The target is a bacterial DUF433 domain-containing protein.

Target sequence: MAANRISRNPAILGGKPCITGTRIPVTTILEMLEDGLFFDDIVRDYYPQLSAADIKACLEYAKTVADDV

Starting nanobody binder, numbered sequentially along its chain: QVQLVESGGGLVQAGGSLRLSCAASGSTSNILEYGWYRQAPGKQRELVAAIFSDGGIEYGDFVKGRFTISRGNAKNTVYLQMNSLSVEDTAVYYCAAIVRLPSGKILGYWGQGTQVTVSS

Predicted starting complex, target first:
């Protein structure tokens, strides 16, 4: 069910991909990971409402986009 | 570089109201969002409300229309109006901010928290 964890809504940030049920962009999560944060760091220190599955979904979304090129 | 100071907590009877305030100071020019979180003893910290730089707002599911997040005119103060309080709302309430630095790095800041106690 990974497809349901990332969604686009034109009313939210112009339709940027976000974690479903939030206004948290996939790109924000990817930038935190790029800085070397672990999943637990992101949940503990930034977004306690998220789960590891939400963060994994951001990575899966990025992988899907990269594979489509 | 951002300091957050909460105020407005205290003891209130069930059915009552409180207004929490959070004053932000320091390097506040590129805040992506402010948030209110809460943590009761033995529970995980959970989202109460968030307000984003584009004006978007999110609430935790348990809020059910009872709470309202807003920003002050200068945008350095964030408020949480809490109505129809119940014992289950007893917790320490934390103000939080997510900031993007010019380098692109994203940092999170938390206040020290303010206690809200709802008596029956």
């Amino acid at each position: 069910m990974a497809a349901n964890r990332i969604s686009r809504n034109p009313a939210i940030l112009g339709g940027k991909p976000c974690i479903t049920g939030t206004r948290i962009p996939v790109t924000t999560i990817l930038e935190m990971l790029e800085d070397g944060l672990f999943f637990d760091d992101i949940v503990r220190d930034y977004y306690p409402q998220l789960s590891a599955a939400d963060i994994k979904a951001c990575l899966e979304y990025a992988k899907t986009v990269a594979d489509d090129v | 570089q951002v300091q957050l100071v909460e105020s407005g907590g205290g003891l209130v009877q069930a059915g009552g109201s409180l207004r929490l305030s959070c004053a932000a100071s320091g390097s506040t020019s590129n805040i992506l969002e402010y948030g209110w979180y809460r943590q009761a003893p033995g529970k995980q910290r959970e989202l109460v409300a968030a307000i984003f730089s584009d004006g978007g707002i999110e609430y935790g599911d348990f809020v059910k229309g009872r709470f309202t997040i807003s920003r002050g005119n200068a945008k350095n103060t964030v408020y949480l109006q809490m109505n129809s309080l119940s014992v289950e709302d007893t917790a320490v309430y934390y103000c939080a901010a997510i900031v993007r630095l010019p380098s692109g790095k994203i940092l999170g800041y938390w206040g020290q928290g303010t206690q809200v106690t709802v008596s029956s």

The structures and outcomes here are computed predictions, and none has been verified by measurement.

Within the binder, the D54Y and I106K swaps decrease predicted affinity relative to the starting design, which remains the reference. They remove an acid from CDR2 and add a positive charge to CDR3. Neither design settles into a reliable position on the target, so contacts cannot explain the loss.

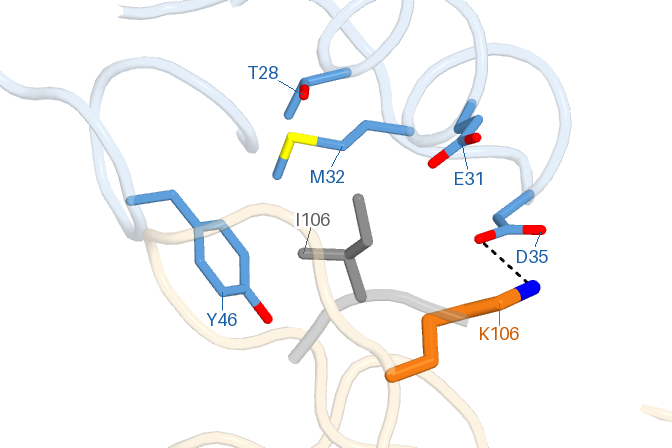
I106K with target Thr28, Glu31, Met32, Asp35 and Tyr46, showing the old side chain in gray, the new one in orange and target residues in blue. These views use one predicted model apiece and draw its polar contacts as dashes; the text counts only contacts that most of the models share.

The way I see it, F52Y with E58R is a predicted loss for binding. This variant adds a hydroxyl to one CDR2 side chain and reverses the charge of another. Its placement stays uncertain, and both swaps are dropped.

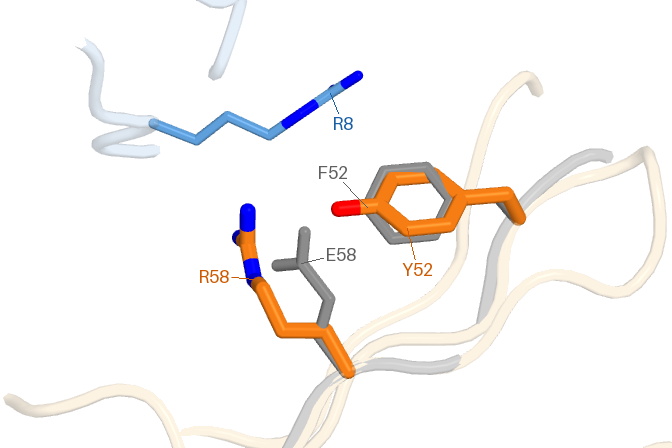
E58R and F52Y with target Arg8, the old binder overlaid on the new pose.

The modelled effect of I106T is reduced target engagement. Threonine keeps isoleucine's branching near the backbone but makes this CDR3 position smaller and more polar. Lost hydrophobic surface might matter, though there is no dependable interface in which to check that.

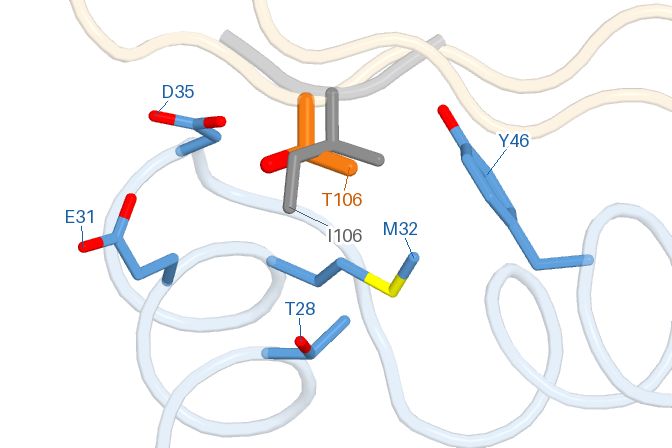
I106T with target Thr28, Glu31, Met32, Asp35 and Tyr46.

I57Q with E58L is a probable impairment. In CDR2, a hydrophobic side chain turns polar while its acidic neighbour turns hydrophobic. No clear binding mode emerges, and the reference stands.

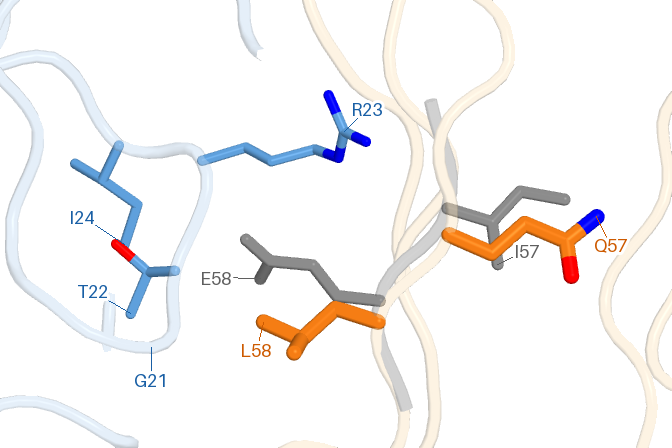
E58L and I57Q with target Gly21, Thr22, Arg23 and Ile24.

If K105N were made, binding would probably be compromised. A long, positively charged CDR3 side chain becomes a short neutral amide. With the binder's position unresolved before and after, the cause is unclear, and the lysine stays.

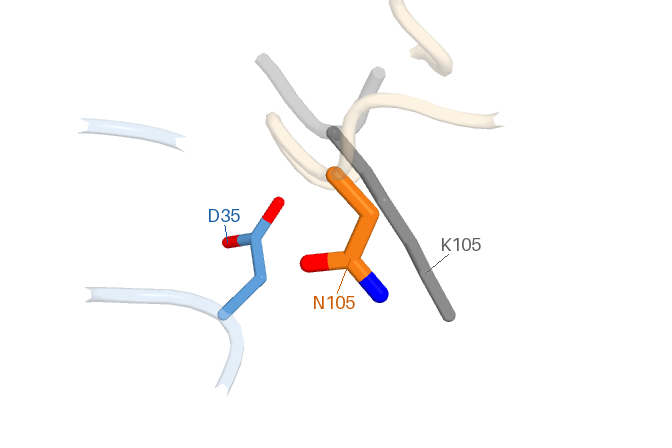
K105N with target Asp35.

Together, I106K and L107T lower the binder's predicted affinity. Two adjacent hydrophobic CDR3 residues become polar, and the complex remains poorly defined. Both variants with lysine at 106 have now lost ground, although each carries a second swap that could be responsible.

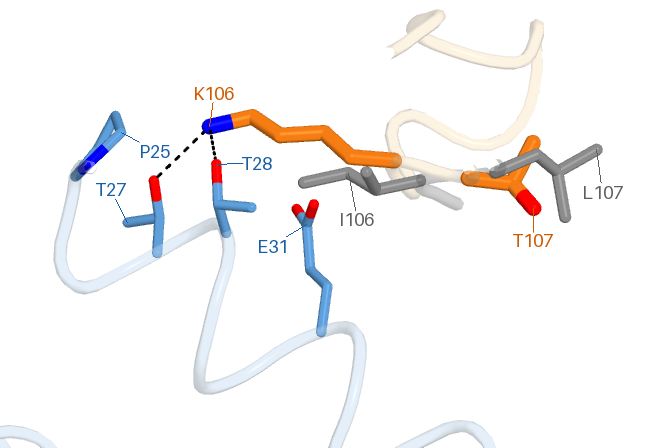
I106K and L107T with target Pro25, Thr27, Thr28 and Glu31, the old binder overlaid on the new pose.

I read D54L with G56K as an expected loss for binding. The pair makes CDR2 more positive and replaces a flexible glycine. There are no trustworthy contacts to interpret, and neither swap is kept.

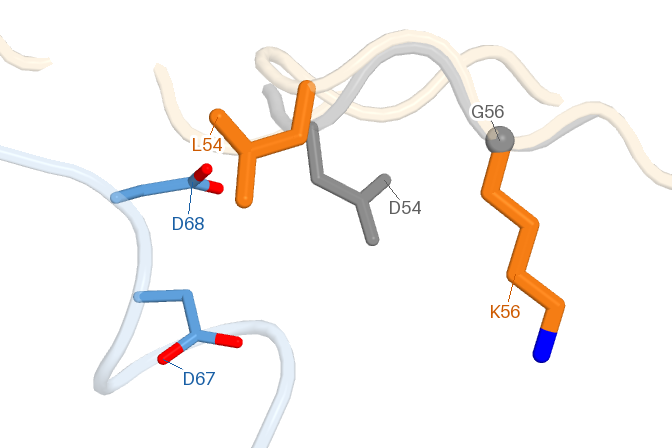
D54L and G56K with target Asp67 and Asp68, the old binder overlaid on the new pose.

With G104K, computed target engagement is comparable to the reference. The new CDR3 lysine only grazes target Glu31. Their charges are complementary, but no salt bridge appears, which may be why so little changes. The starting design remains the reference.

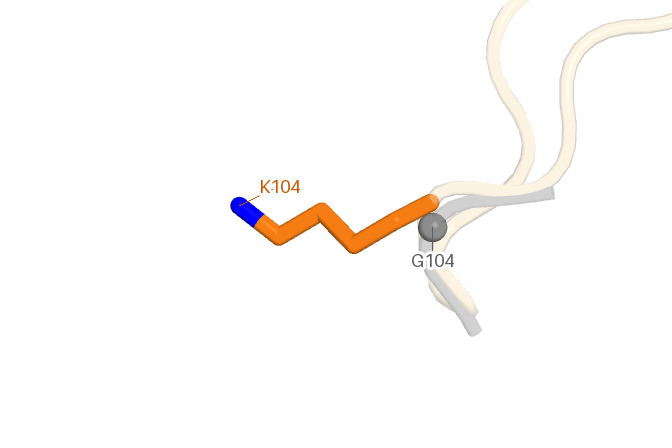
G104K, with no target residue close enough to draw.

R100Y with G104Y probably impairs binding. The variant puts two large aromatic rings into CDR3 at the cost of a positive charge and a glycine. It finds no convincing placement, so the loss has no structural explanation, and the pair is set aside.

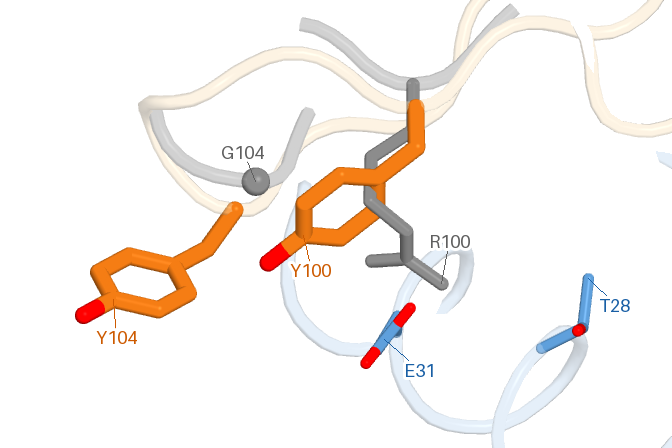
R100Y and G104Y with target Thr28 and Glu31.

If E58D and I106L were made, binding would probably be greatly improved. Where the reference has no defined interface, this variant has one. Binder Asp58 rests against target Thr22 and Arg23 and hydrogen-bonds to the Arg23 backbone. Binder Leu106 lies against Met32 on a target helix, while its own backbone hydrogen-bonds to target Tyr46.

Both swaps preserve chemistry and alter shape. Aspartate is one carbon shorter than glutamate, which may set its carboxylate at a suitable distance from the target loop. Leucine branches farther from the backbone than isoleucine and may fit the methionine better. The credit cannot be divided here, and both swaps enter the new reference.

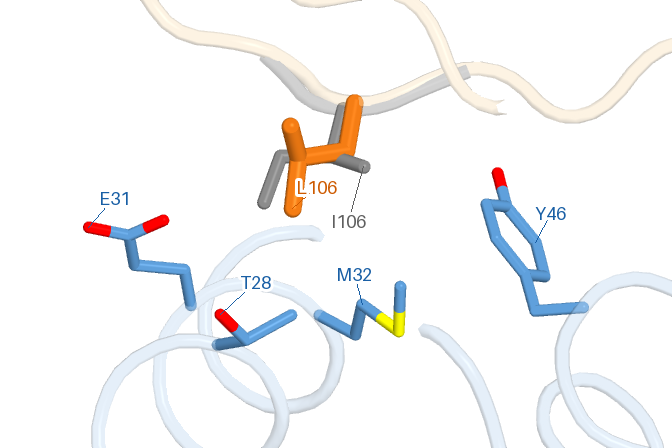
I106L with target Thr28, Glu31, Met32 and Tyr46.

Within the binder, K105R leaves predicted affinity essentially unaltered. Lysine and arginine each make only glancing contact with target Asp35. The charge is preserved and the larger head group gains no evident interaction, so the reference keeps Lys105.

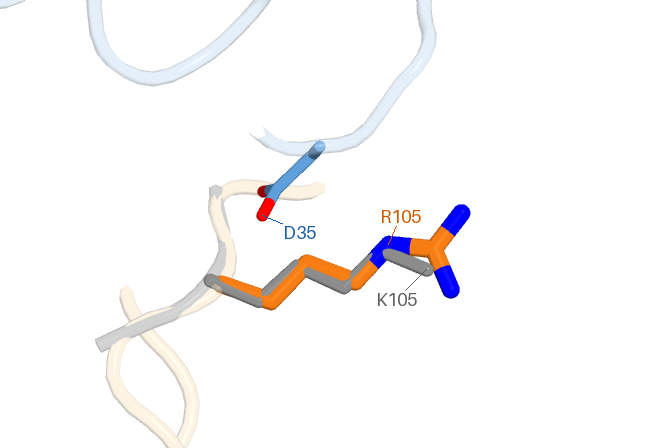
K105R with target Asp35.

As I see it, R100S with L106I is a large predicted loss for binding. Binder Arg100 forms a salt bridge with target Glu31, whereas the short, neutral serine holds no lasting contact. Ile106 retains the Met32 contact and the backbone hydrogen bond, and also presses against target Thr28 and Tyr46. Elsewhere, binder Asp54 gains contact with target Leu13. These additions evidently do not compensate. The missing salt bridge is a plausible cause, but this variant does not separate the two swaps, and both are dropped.

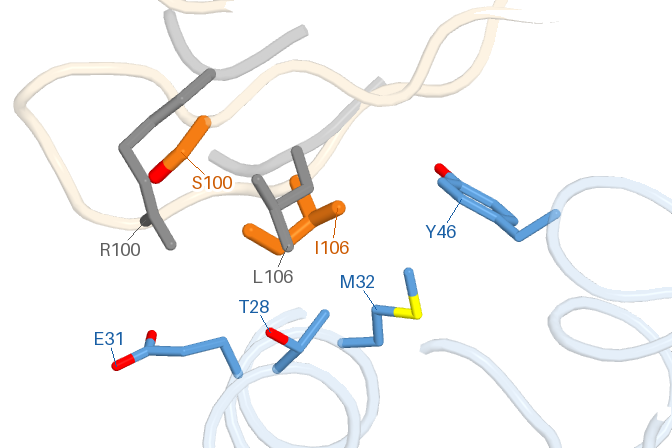
L106I and R100S with target Thr28, Glu31, Met32 and Tyr46.

With D58L and G108N, modelled engagement is sharply reduced. In the reference, Asp58 hydrogen-bonds to the target's Arg23 backbone, and Gly108 brushes target Asp45 and Tyr46. The variant no longer has a reliable placement. Leucine's side chain cannot accept a hydrogen bond, which could explain this, though the asparagine may also contribute. The reference is unchanged.

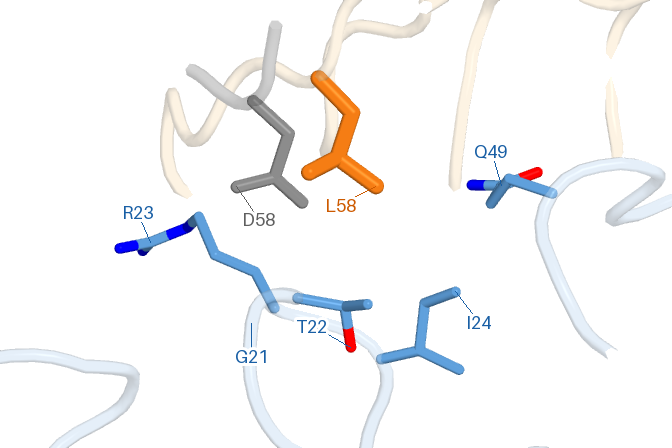
D58L with target Gly21, Thr22, Arg23, Ile24 and Gln49.

V99R with L101G is a probable improvement. Neither CDR3 position keeps a consistent contact with the target before or after, so contacts do not explain the gain. The two flank binder Arg100, and might change how the loop presents it, but that is conjecture. Both swaps are carried into the reference.

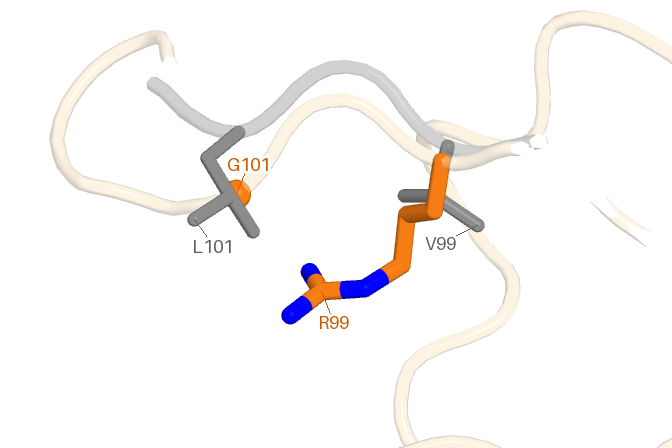
V99R and L101G, with no target residue close enough to draw.

If D58Y were made, binding would probably be severely compromised. The aspartate's fit against target Thr22 and Arg23 gives way to a complex with no well-defined arrangement. This single swap shows how sensitive position 58 is. A bulky ring presumably cannot reproduce the close hydrogen bond that a small carboxylate makes to the target backbone. Asp58 stays.

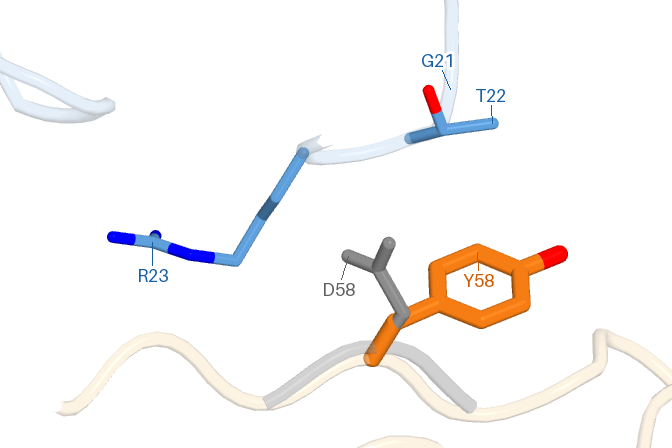
D58Y with target Gly21, Thr22 and Arg23, the variant overlaid on the earlier design's pose.

On its own, L106I decreases the binder's predicted affinity. Isoleucine keeps the contact with target Met32 and the backbone hydrogen bond to target Tyr46, and adds contacts with Thr28 and Glu31 on the helix. Touching more residues need not mean fitting better: branching next to the backbone may crowd this surface.

Leu106 is kept, and this reversal supports its share in the earlier gain with E58D. The drop is also milder than when R100S accompanies it, which suggests that Arg100 matters, although the reference has changed between those comparisons.

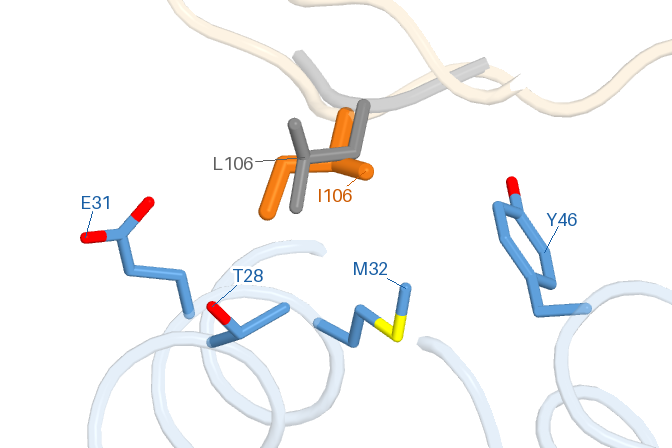
L106I with target Thr28, Glu31, Met32 and Tyr46.

To my eye, G108P is a predicted gain for binding. Glycine only skims target Asp45 and Tyr46, while the proline ring sits snugly against both. Proline supplies nonpolar surface and restricts the backbone, so it may both fill a gap and steady CDR3. This variant becomes the reference.

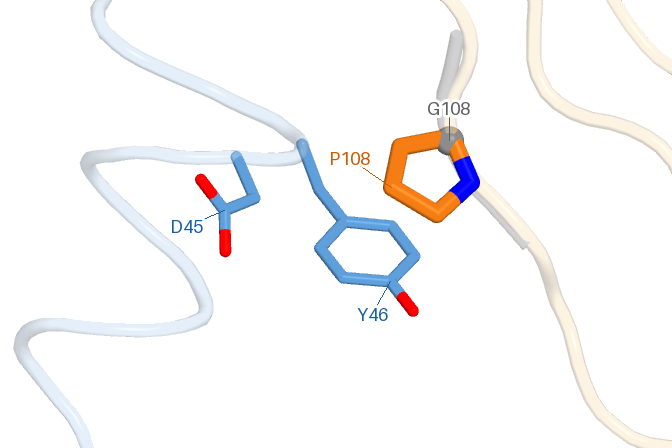
G108P with target Asp45 and Tyr46.

With K105P and L106E, computed engagement falls far below the reference. Beforehand, binder Lys105 lies along target Asp35 and Leu106 against target Met32. Afterwards, the binder cannot be placed with confidence. Glutamate would bring a negative charge to a hydrophobic contact near the target's acidic Glu31 and Asp35, while proline removes a positive charge and could distort the loop. Either might account for the loss, and neither is kept.

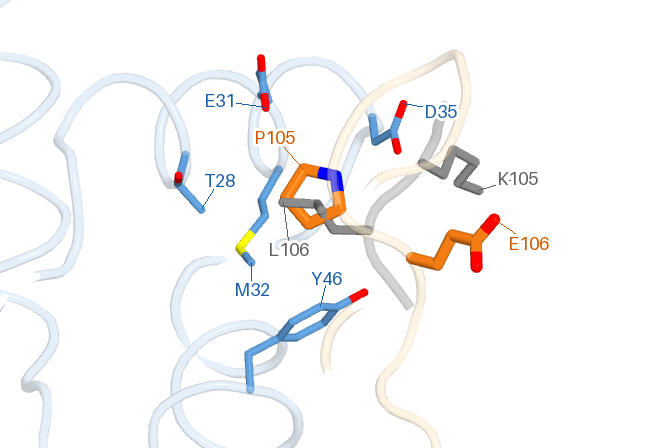
L106E and K105P with target Thr28, Glu31, Met32, Asp35 and Tyr46.

The best design carries E58D, V99R, L101G, I106L and G108P. It is predicted to bind far better than the starting nanobody, and its interface is modelled with confidence.

Final sequence: QVQLVESGGGLVQAGGSLRLSCAASGSTSNILEYGWYRQAPGKQRELVAAIFSDGGIDYGDFVKGRFTISRGNAKNTVYLQMNSLSVEDTAVYYCAAIRRGPSGKLLPYWGQGTQVTVSS

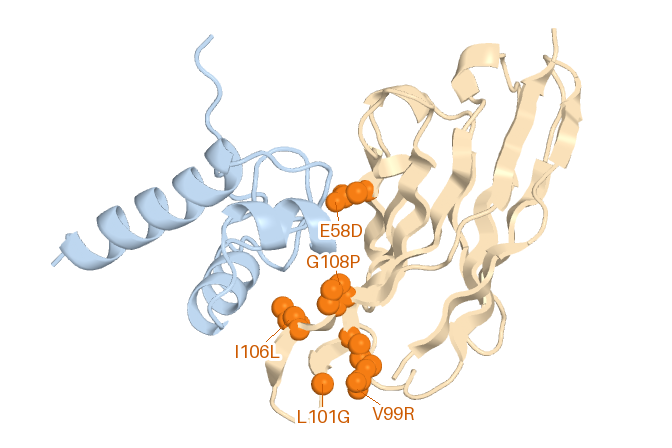
The whole final complex, with the target in pale blue, the binder in pale orange and the side chains that differ from the start as orange spheres.

Against this target, the predictions favor a short acid at binder position 58, where aspartate meets the target's Thr22 and Arg23 and hydrogen-bonds to the loop backbone. CDR2 also engages Arg23 through the Phe52 ring and a salt bridge from Asp54. In CDR3, they favor leucine at 106 against target Met32, with its backbone bonded to target Tyr46, and proline at 108 against target Asp45 and Tyr46. Positive side chains suit the acidic helix: binder Arg100 pairs with Glu31, and either lysine or arginine serves at 105 beside Asp35. Binder Arg99 and Gly101 are favored as a pair, without steady contacts of their own.

The rest of the modelled interface comes from positions never varied, so their preferences are untested. Binder Glu33 hydrogen-bonds to target Tyr47, and binder Ile98 lies against target Tyr46 and Tyr47. Framework residues Tyr37, Leu47 and Trp110 together cover target Asp45, Pro48 and Gln49.

The predictions disfavor bulky or hydrophobic residues at 58, and isoleucine or threonine at 106. On the weaker evidence of paired swaps, they also argue against a charge at 106, proline at 105, or giving up Asp54 or Arg100. Above all, they favor a close match of side-chain shape, even among residues of the same chemistry.